# Changing a minibinder against isochorismatase domain-containing protein 1

The target is isochorismatase domain-containing protein 1 from Obtectomera, a group of moths and butterflies. The sequence used here may be a single domain of the protein.

Target sequence: MAARSILKLGALDAPKTAFLLCDVQETFRPHIKHFKEVVKVANKMMAAAKHFKIPVYVSEQYPQGLGHTTKDISLTDAAMVYEKTRFSMFTPELQERLNKDAHVCIEQTVIDLLNEDIAVHVLADGVSSRSLMDRGLALQRLQTIGCFVGTSENVLFKLLKDKNNPAFKAISKLNTTPTADEFGKGCLVEQV

The site combines several strands with neighboring helices and loops, and is largely hydrophobic with scattered charges. Our binder has 64 residues, which form one strand and two helices.

Starting design: MIVAFVVLRFENAPTFEELLDRAEKGADDGDDDDDDDDRRRRFVERIFAAIEALLSDFGDDPSS

Modelled complex:
Amino acid sequence: MAARSILKLGALDAPKTAFLLCDVQETFRPHIKHFKEVVKVANKMMAAAKHFKIPVYVSEQYPQGLGHTTKDISLTDAAMVYEKTRFSMFTPELQERLNKDAHVCIEQTVIDLLNEDIAVHVLADGVSSRSLMDRGLALQRLQTIGCFVGTSENVLFKLLKDKNNPAFKAISKLNTTPTADEFGKGCLVEQV
Amino acid sequence: MIVAFVVLRFENAPTFEELLDRAEKGADDGDDDDDDDDRRRRFVERIFAAIEALLSDFGDDPSS
């Protein structure tokens, strides 16, 4: 079996893991369904990253105009904060070239990640959008194109593996706060 | 507009630093006009752009 069979099975291994916190910016709060719950999950995962020694990388969309990541999430231990300017660093000319191949770009992006042997896991309780319908469709699309979809609790137990992990007590304590019911009901079962 | 917490798992590099080092060898130019921190920053930016592309198209993205 090639090394890609482990990635296809959704296995996790803390030394081979990075976390991404994407665009959880304070000004988005009134527009994103359940933003507070995403922030709770983000803080849970930030704490877990410290125990597992997993690097966390942060992105912010046009923070000069849209503001920074909510201060309700501590970024003290973040490895890097990547600030996207004007929603993209692309010129209008480059943007035009990319737009004519937009659907091809999405497939090529998945192929590029697989060529680097990178599996993508999205936390259903750590992702949201302006509507729960949009969130559900995004999760379905991500699963269809090859991403793994799980919860923060599921991912943390996969990283922990068993009771012998020195982080077992700390991670178990983080997992005592349950996933918000509205996210759990809205995951893959709301497929239309 | 999507907010997300995403987890990456890589197989052929034992750490993220090793992944960055391997991506450096596979870069399309021999351009070495910046230090290693700038090179790592550009690779991380490409990863985020890929993730953004995966997450886009379900909300109003101001950039489009």
């Amino acid at each position: 079996m090639a090394a890609r069979s482990i990635l296809k099975l959704g296995a996790l291994d803390a030394p081979k893991t990075a976390f991404l916190l994407c665009d959880v910016q304070e000004t988005f709060r009134p527009h994103i369904k359940h933003f507070k719950e995403v922030v709770k999950v983000a803080n849970k995962m930030m704490a877990a990253a410290k125990h597992f020694k997993i690097p966390v990388y942060v992105s912010e969309q046009y923070p000069q105009g849209l503001g920074h990541t909510t201060k309700d999430i501590s970024l003290t231990d973040a490895a890097m904060v990547y600030e996207k300017t004007r929603f993209s660093m692309f010129t209008p000319e480059l943007q035009e070239r990319l737009n004519k191949d937009a659907h091809v770009c999405i497939e090529q992006t998945v192929i590029d990640l697989l060529n680097e042997d990178i599996a993508v896991h999205v936390l259903a309780d750590g992702v949201s959008s302006r509507s729960l319908m949009d969130r559900g469709l995004a999760l379905q699309r991500l699963q269809t194109i090859g991403c793994f979809v799980g919860t923060s609790e599921n991912v943390l137990f996969k990283l922990l593996k068993d009771k012998n992990n020195p982080a077992f007590k700390a991670i178990s304590k983080l997992n005592t706060t349950p996933t918000a019911d509205e996210f759990g009901k809205g995951c893959l079962v709301e497929q239309v | 507009m999507i907010v997300a917490f995403v987890v990456l798992r890589f197989e052929n590099a034992p750490t993220f630093e090793e992944l960055l080092d391997r991506a450096e060898k596979g870069a399309d130019d021999g351009d070495d006009d910046d230090d290693d921190d700038d090179r790592r920053r550009r690779f991380v930016e490409r990863i985020f752009a890929a993730i953004e592309a995966l997450l886009s198209d379900f909300g109003d993205d101001p950039s489009s």

At the start, the binder's strand makes backbone hydrogen bonds along two stretches of the target, Lys16 to Cys22 and Asp117 to Ser128. Its second helix lies against target residues that include Tyr57, Met80 and Tyr82.

All structures and outcomes here are computed rather than measured, so real binding may differ. Each trial alters the template, meaning the best design so far, and is compared with it. Changes are always made in the binder.

## Trial 1: Leu55→Ile

Leu55→Ile, in the second helix, is expected to make little difference. The leucine only grazes the target's Leu142, and the isoleucine has no consistent partner, so little seems to be at stake. The template stays.

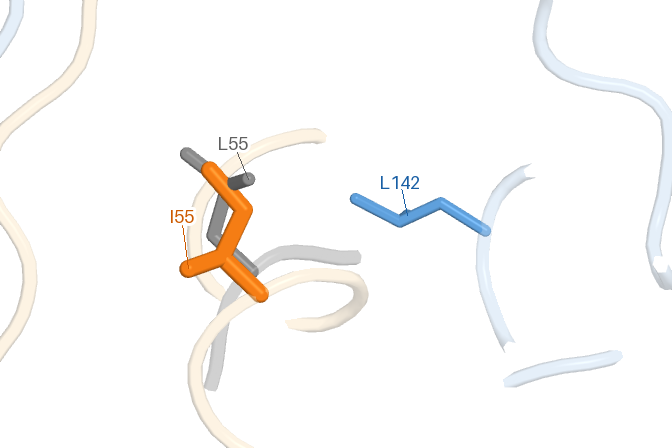
Leu55→Ile beside the target's Leu142, with the old side chain in gray, the new one in orange and target residues in blue. Throughout, dashed lines are the polar contacts of just the one model drawn; the text goes by what most predictions agree on, which may be fewer bonds.

## Trial 2: Phe5→Arg

On the strand, Phe5→Arg is expected to hurt badly. The phenylalanine nestles among the target's Phe19, Leu21, Ala42, Met45 and Leu123, while its backbone bonds to Gly126. With arginine, the binder can no longer be placed reliably. Burying a charge in this oily pocket probably costs too much, and the change is dropped.

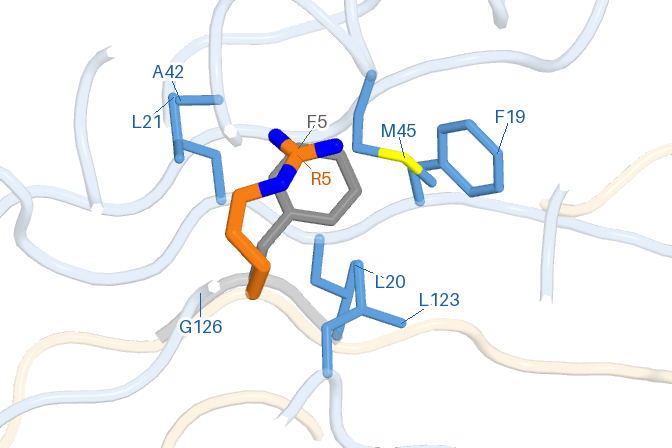
Phe5→Arg with the target's Phe19, Leu21, Ala42, Met45 and Leu123.

## Trial 3: Met1→Ile

Met1→Ile, at the binder's tip, is expected to be neutral. Isoleucine loses the target's Arg130 but still rests on Phe28 and Ile32 and keeps the backbone hydrogen bond to Ser129. Either hydrophobic side chain apparently covers this patch well enough, and the template keeps methionine.

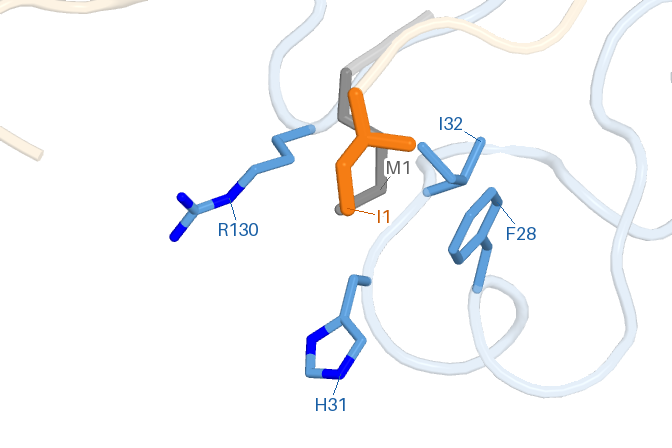
Met1→Ile near the target's Phe28, His31, Ile32 and Arg130.

## Trial 4: Val7→Gln

Val7→Gln is expected to hurt a great deal. This strand valine lies against the target's Phe19 and His121 and pairs with the latter's backbone. The glutamine variant has no dependable bound position, perhaps because its polar amide would be shut away from water without hydrogen-bond partners. Valine stays.

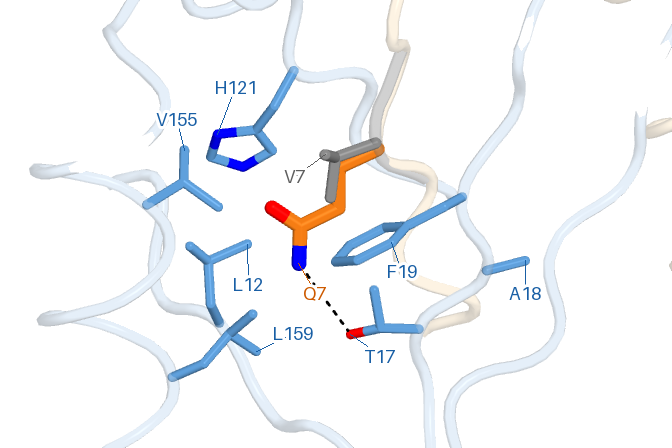
Val7→Gln among target residues including Phe19, His121 and Val155.

## Trial 5: Val7→Ala

With Val7→Ala, the expected result is about the same as the template's. Alanine gives up the side-chain contact with the target's His121 but keeps the backbone pairing and still reaches Phe19. This suggests that glutamine's trouble is its polarity rather than the loss of valine's shape. The change is not kept.

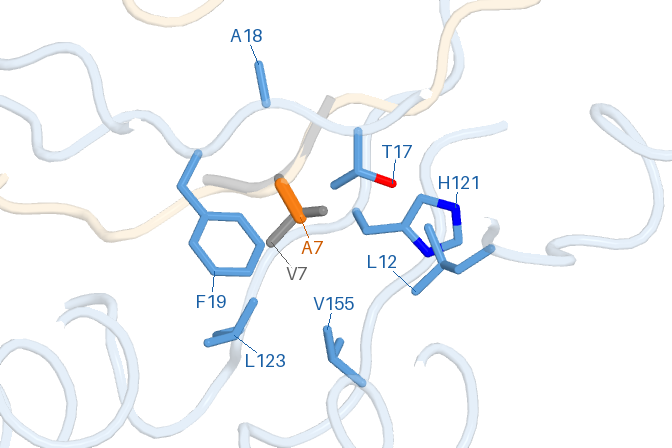
Val7→Ala with the target's Phe19, His121 and Leu123.

## Trial 6: Val6→Gly, Phe10→Glu and Thr15→Phe

Together, Val6→Gly, Phe10→Glu and Thr15→Phe are expected to hurt severely. In the template, Val6 leans on the target's Leu20, Phe10 covers Lys16 and Thr17, and Thr15, in a loop, just brushes Pro15. The variant's placement is too uncertain to yield new contacts. Glycine may loosen the strand, and glutamate replaces a nonpolar ring with a charge, but no one change can be blamed. All are discarded.

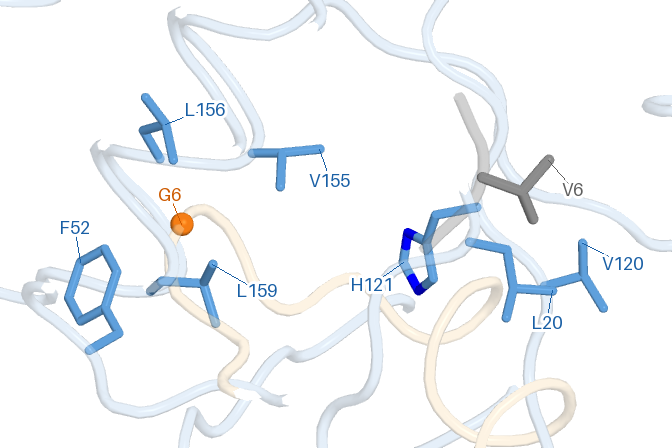
Val6→Gly near the target's Leu20, Val120 and His121, with the variant laid onto the earlier design's pose.

## Trial 7: Arg9→Ser, Phe10→His and Leu19→Ile

The combination of Arg9→Ser, Phe10→His and Leu19→Ile is expected to hurt. Arg9 normally lies along the target's Leu7 and Leu12, Phe10 covers Lys16 and Thr17, and Leu19, in the first helix, scarcely reaches Ile118. No trustworthy complex emerges. Smaller, polar side chains might weaken this end of the strand, though the effects cannot be separated. The template is unchanged.

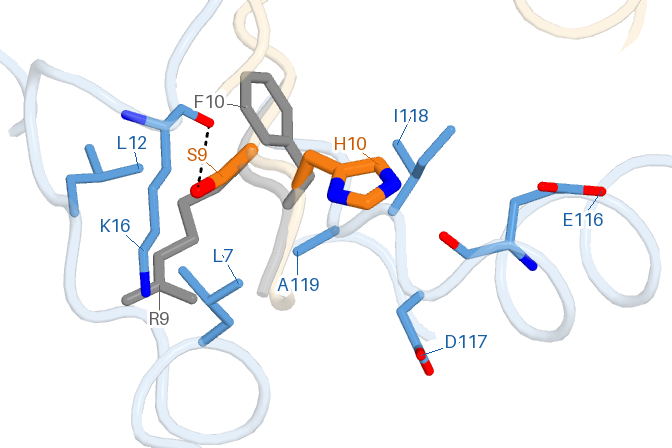
Arg9→Ser and Phe10→His with the target's Leu7, Leu12, Lys16 and Ile118.

## Trial 8: Val7→Met

Val7→Met is expected neither to help nor to hurt. Methionine keeps valine's contacts and extends to the target's Leu123 and Val155. There appears to be room for a longer nonpolar side chain, but filling it earns nothing, so valine remains.

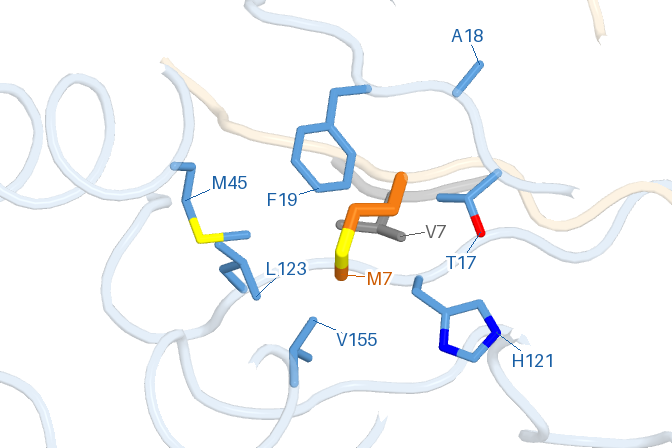
Val7→Met with the target's Phe19, His121, Leu123 and Val155.

## Trial 9: Arg9→Tyr

Little change is expected from Arg9→Tyr. Tyrosine removes a positive charge near the target's Lys16 and spreads over Ala11, Leu12, Asp13, Lys16 and Ala119, but loses Leu7. The backbone pairing with Ala119 survives. Arginine's charge seems dispensable, yet the ring offers no advantage and is not adopted.

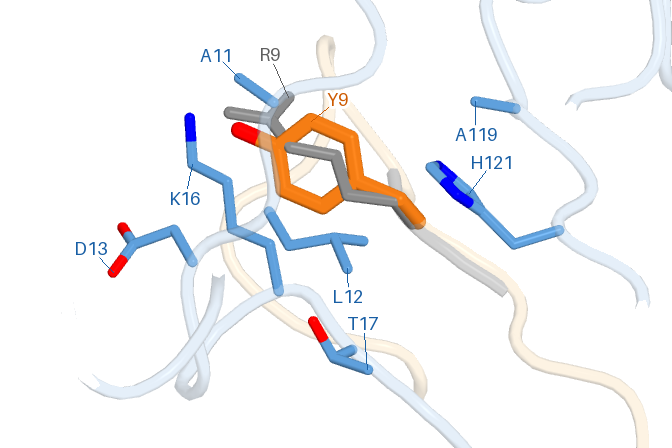
Arg9→Tyr beside the target's Ala11, Leu12, Asp13, Lys16 and Ala119.

## Trial 10: Val7→Leu

Val7→Leu is expected to leave things much as they are. Leucine adds the target's Thr17, Leu123 and Val155 to valine's partners, but the template stays. With alanine, methionine and leucine all tolerated and glutamine not, this position seems to care about polarity more than size.

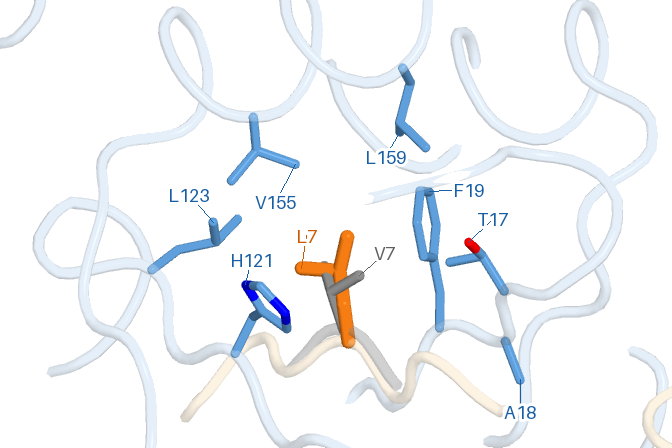
Val7→Leu with the target's Thr17, Phe19, His121, Leu123 and Val155.

## Trial 11: Phe10→Gln

On its own, Phe10→Gln is expected to hurt. The ring that covers the target's Lys16 and Thr17 gives way to an amide, and the binder's position becomes uncertain. A nonpolar residue may help hold the strand's end in place, which would also fit the polar replacements in trials 6 and 7. The change is set aside.

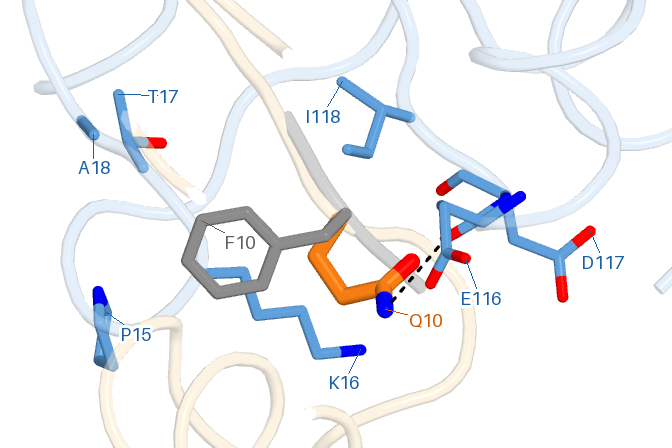
Phe10→Gln near the target's Lys16, Thr17 and Ile118.

## Trial 12: Pro14→Glu

In the loop after the strand, Pro14→Glu is expected to help. Proline makes only glancing contact with the target's Pro15 and Lys16, whereas glutamate forms a salt bridge with that lysine. The binder's Arg9 and Ala13 also gain contacts with it, but these appear in neutral trials too, so the charge pairing is the likelier explanation. This design becomes the template.

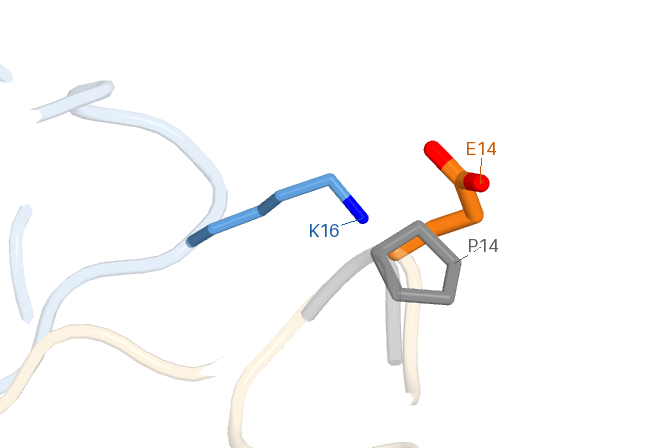
Pro14→Glu and the target's Lys16.

## Trial 13: Phe58→Val

Phe58→Val, late in the second helix, is expected to have no real effect. The phenylalanine touches the target's Ala138, and the valine touches Arg141 instead. A large ring does not seem essential here in this template, which stays as it is.

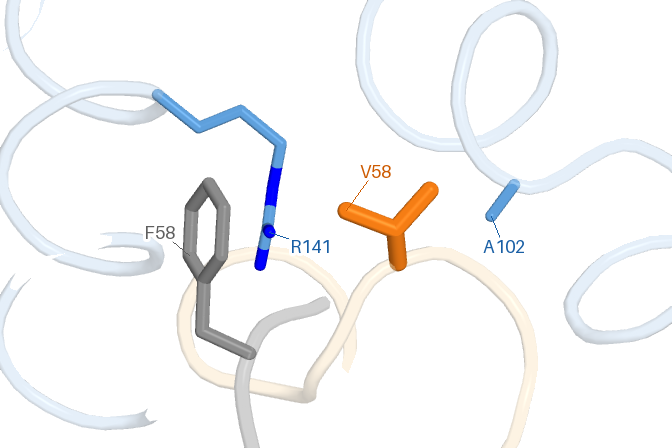
Phe58→Val with the target's Ala102 and Arg141, the old binder laid onto the new pose.

## Trial 14: Phe48→Ser

Phe48→Ser, in the middle of the same helix, is expected to hurt. The ring fills a pocket formed by the target's Leu20, Cys22, Tyr57, Val58, Ser59 and Tyr82. Serine offers only a hydrogen bond to Ser59, which probably cannot repay so much lost packing. The template keeps phenylalanine.

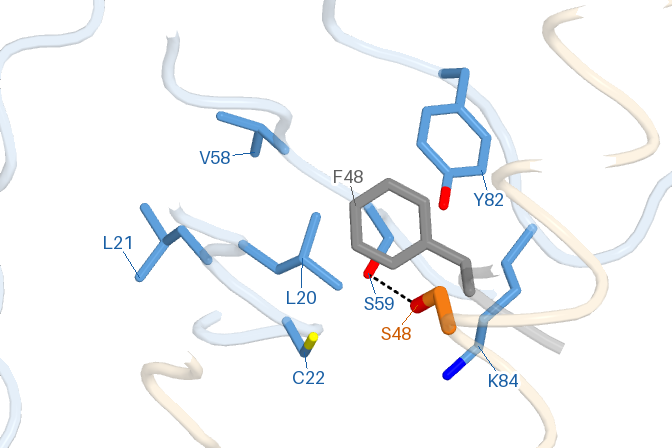
Phe48→Ser with the target's Leu20, Cys22, Val58, Ser59 and Tyr82.

## Trial 15: Val44→Gly

One helical turn earlier, Val44→Gly is expected to hurt. Valine sits against the target's Tyr57 and Met80, while glycine loses both and hardly meets Tyr82. The likely costs are an uncovered hydrophobic patch and a floppier helix, so the change is not carried forward.

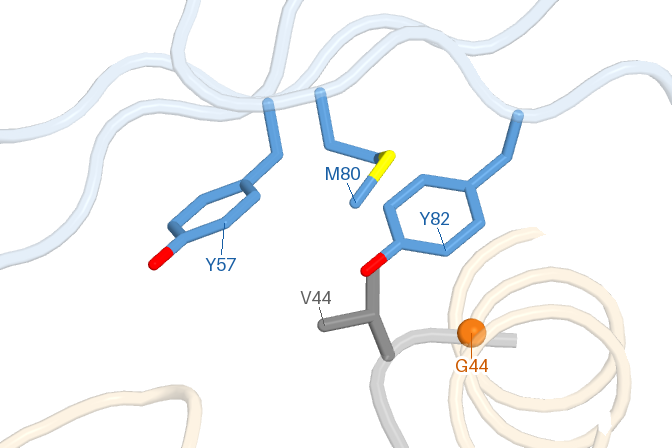
Val44→Gly with the target's Tyr57, Met80 and Tyr82.

## Trial 16: Ala49→Asp

Ala49→Asp, also in the second helix, is expected to help. Alanine has no lasting contact with the target, but aspartate reaches the target's Tyr82 and makes a hydrogen bond. A carboxylate suits a tyrosine hydroxyl, and no packing is given up to gain it. The binder's Phe5 also picks up a backbone bond to the target's Leu123, which may contribute. This is the new template.

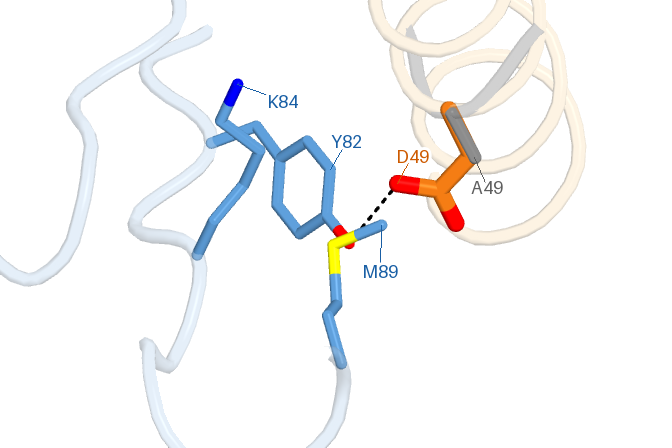
Ala49→Asp near the target's Tyr82, Lys84 and Met89.

## Trial 17: Val3→Ile, Phe10→Val and Val44→Ile

Made together, Val3→Ile, Phe10→Val and Val44→Ile are expected to help. On the strand, Ile3 keeps valine's partners, including the target's Val24, Ile32 and Val38, and adds Phe35. Val10 loses the target's Thr17 but holds on to Lys16, and Ile44 still covers Tyr57 and Met80.

Fuller packing at position 3 is a plausible reason, as is valine's natural fit in strands, but no change can take the credit alone. All three enter the template.

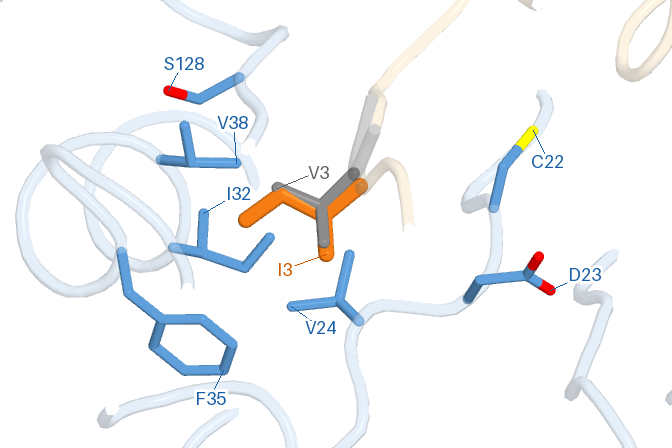
Val3→Ile among the target's Val24, Ile32, Phe35 and Val38.

## Trial 18: Arg9→Glu, Arg41→Lys and Phe43→Trp

As a group, Arg9→Glu, Arg41→Lys and Phe43→Trp are expected to hurt. Glu9 removes the like-charge pairing with the target's Lys16 and trades contacts with Ala11 for hydrogen bonds to Thr17 and the backbone of Asp13. In the second helix, Lys41 rests on the target's Met80 as arginine does. Trp43 finds no regular partner, where phenylalanine skims the target's Glu116 and Ile118.

A few contacts elsewhere come and go, but none of this clearly explains the setback. The template stays.

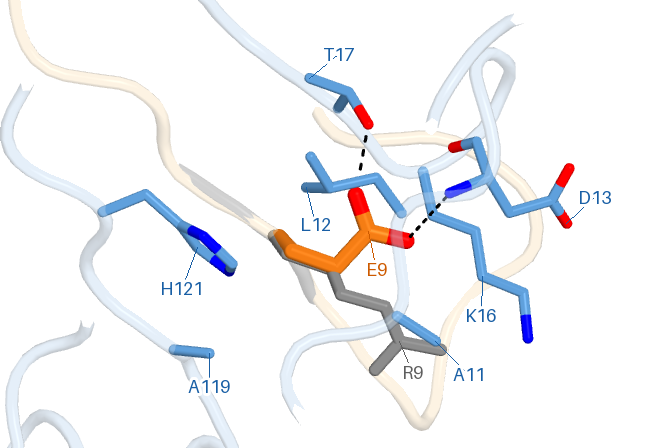
Arg9→Glu with the target's Ala11, Leu12, Asp13, Lys16 and Thr17.

## The final design

The best design comes from trial 17 and carries Val3→Ile, Phe10→Val, Pro14→Glu, Val44→Ile and Ala49→Asp. It is predicted to be far better than the start, and its interface is modelled with confidence.

Final sequence: MIIAFVVLRVENAETFEELLDRAEKGADDGDDDDDDDDRRRRFIERIFDAIEALLSDFGDDPSS

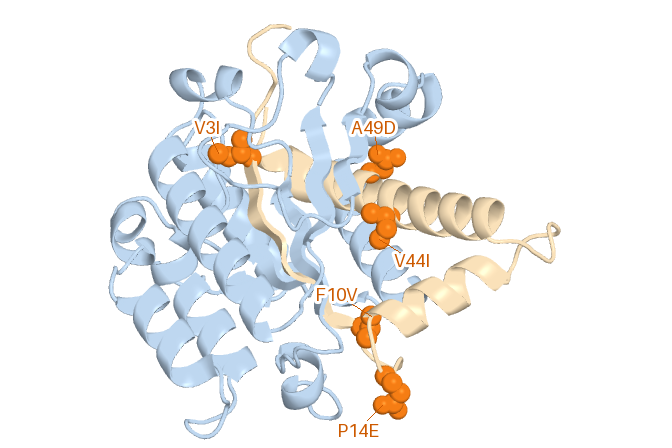
The whole final complex, with the target in pale blue, the binder in pale orange and side chains that differ from the start as orange spheres.

## What this target wants from a binder

The predictions favor a strand that pairs with the target's backbone on both sides and carries mostly nonpolar side chains. Binder position 5 suits an aromatic ring, in the pocket around the target's Phe19 and Met45. Position 7 accepts nonpolar residues from alanine to methionine, and position 9 takes arginine or tyrosine. Isoleucine at 3 and valine at 10 are favored as part of a combination.

On the second helix, the predictions favor a ring at 48, beside the target's Leu20 and Tyr57, and a branched hydrophobic residue at 44, over Tyr57 and Met80. Positions 55 and 58 tolerate the nonpolar swaps tried, as does position 1 at the binder's tip.

Acidic residues are favored where a lightly engaged position can reach a polar partner: Asp49 with the target's Tyr82, and Glu14 near its Lys16, although that salt bridge is not among the final model's contacts.

The changes to avoid, according to the predictions, are charged or polar side chains at 5, 7 and 10, and stripping away the hydrophobic bulk at 44 or 48.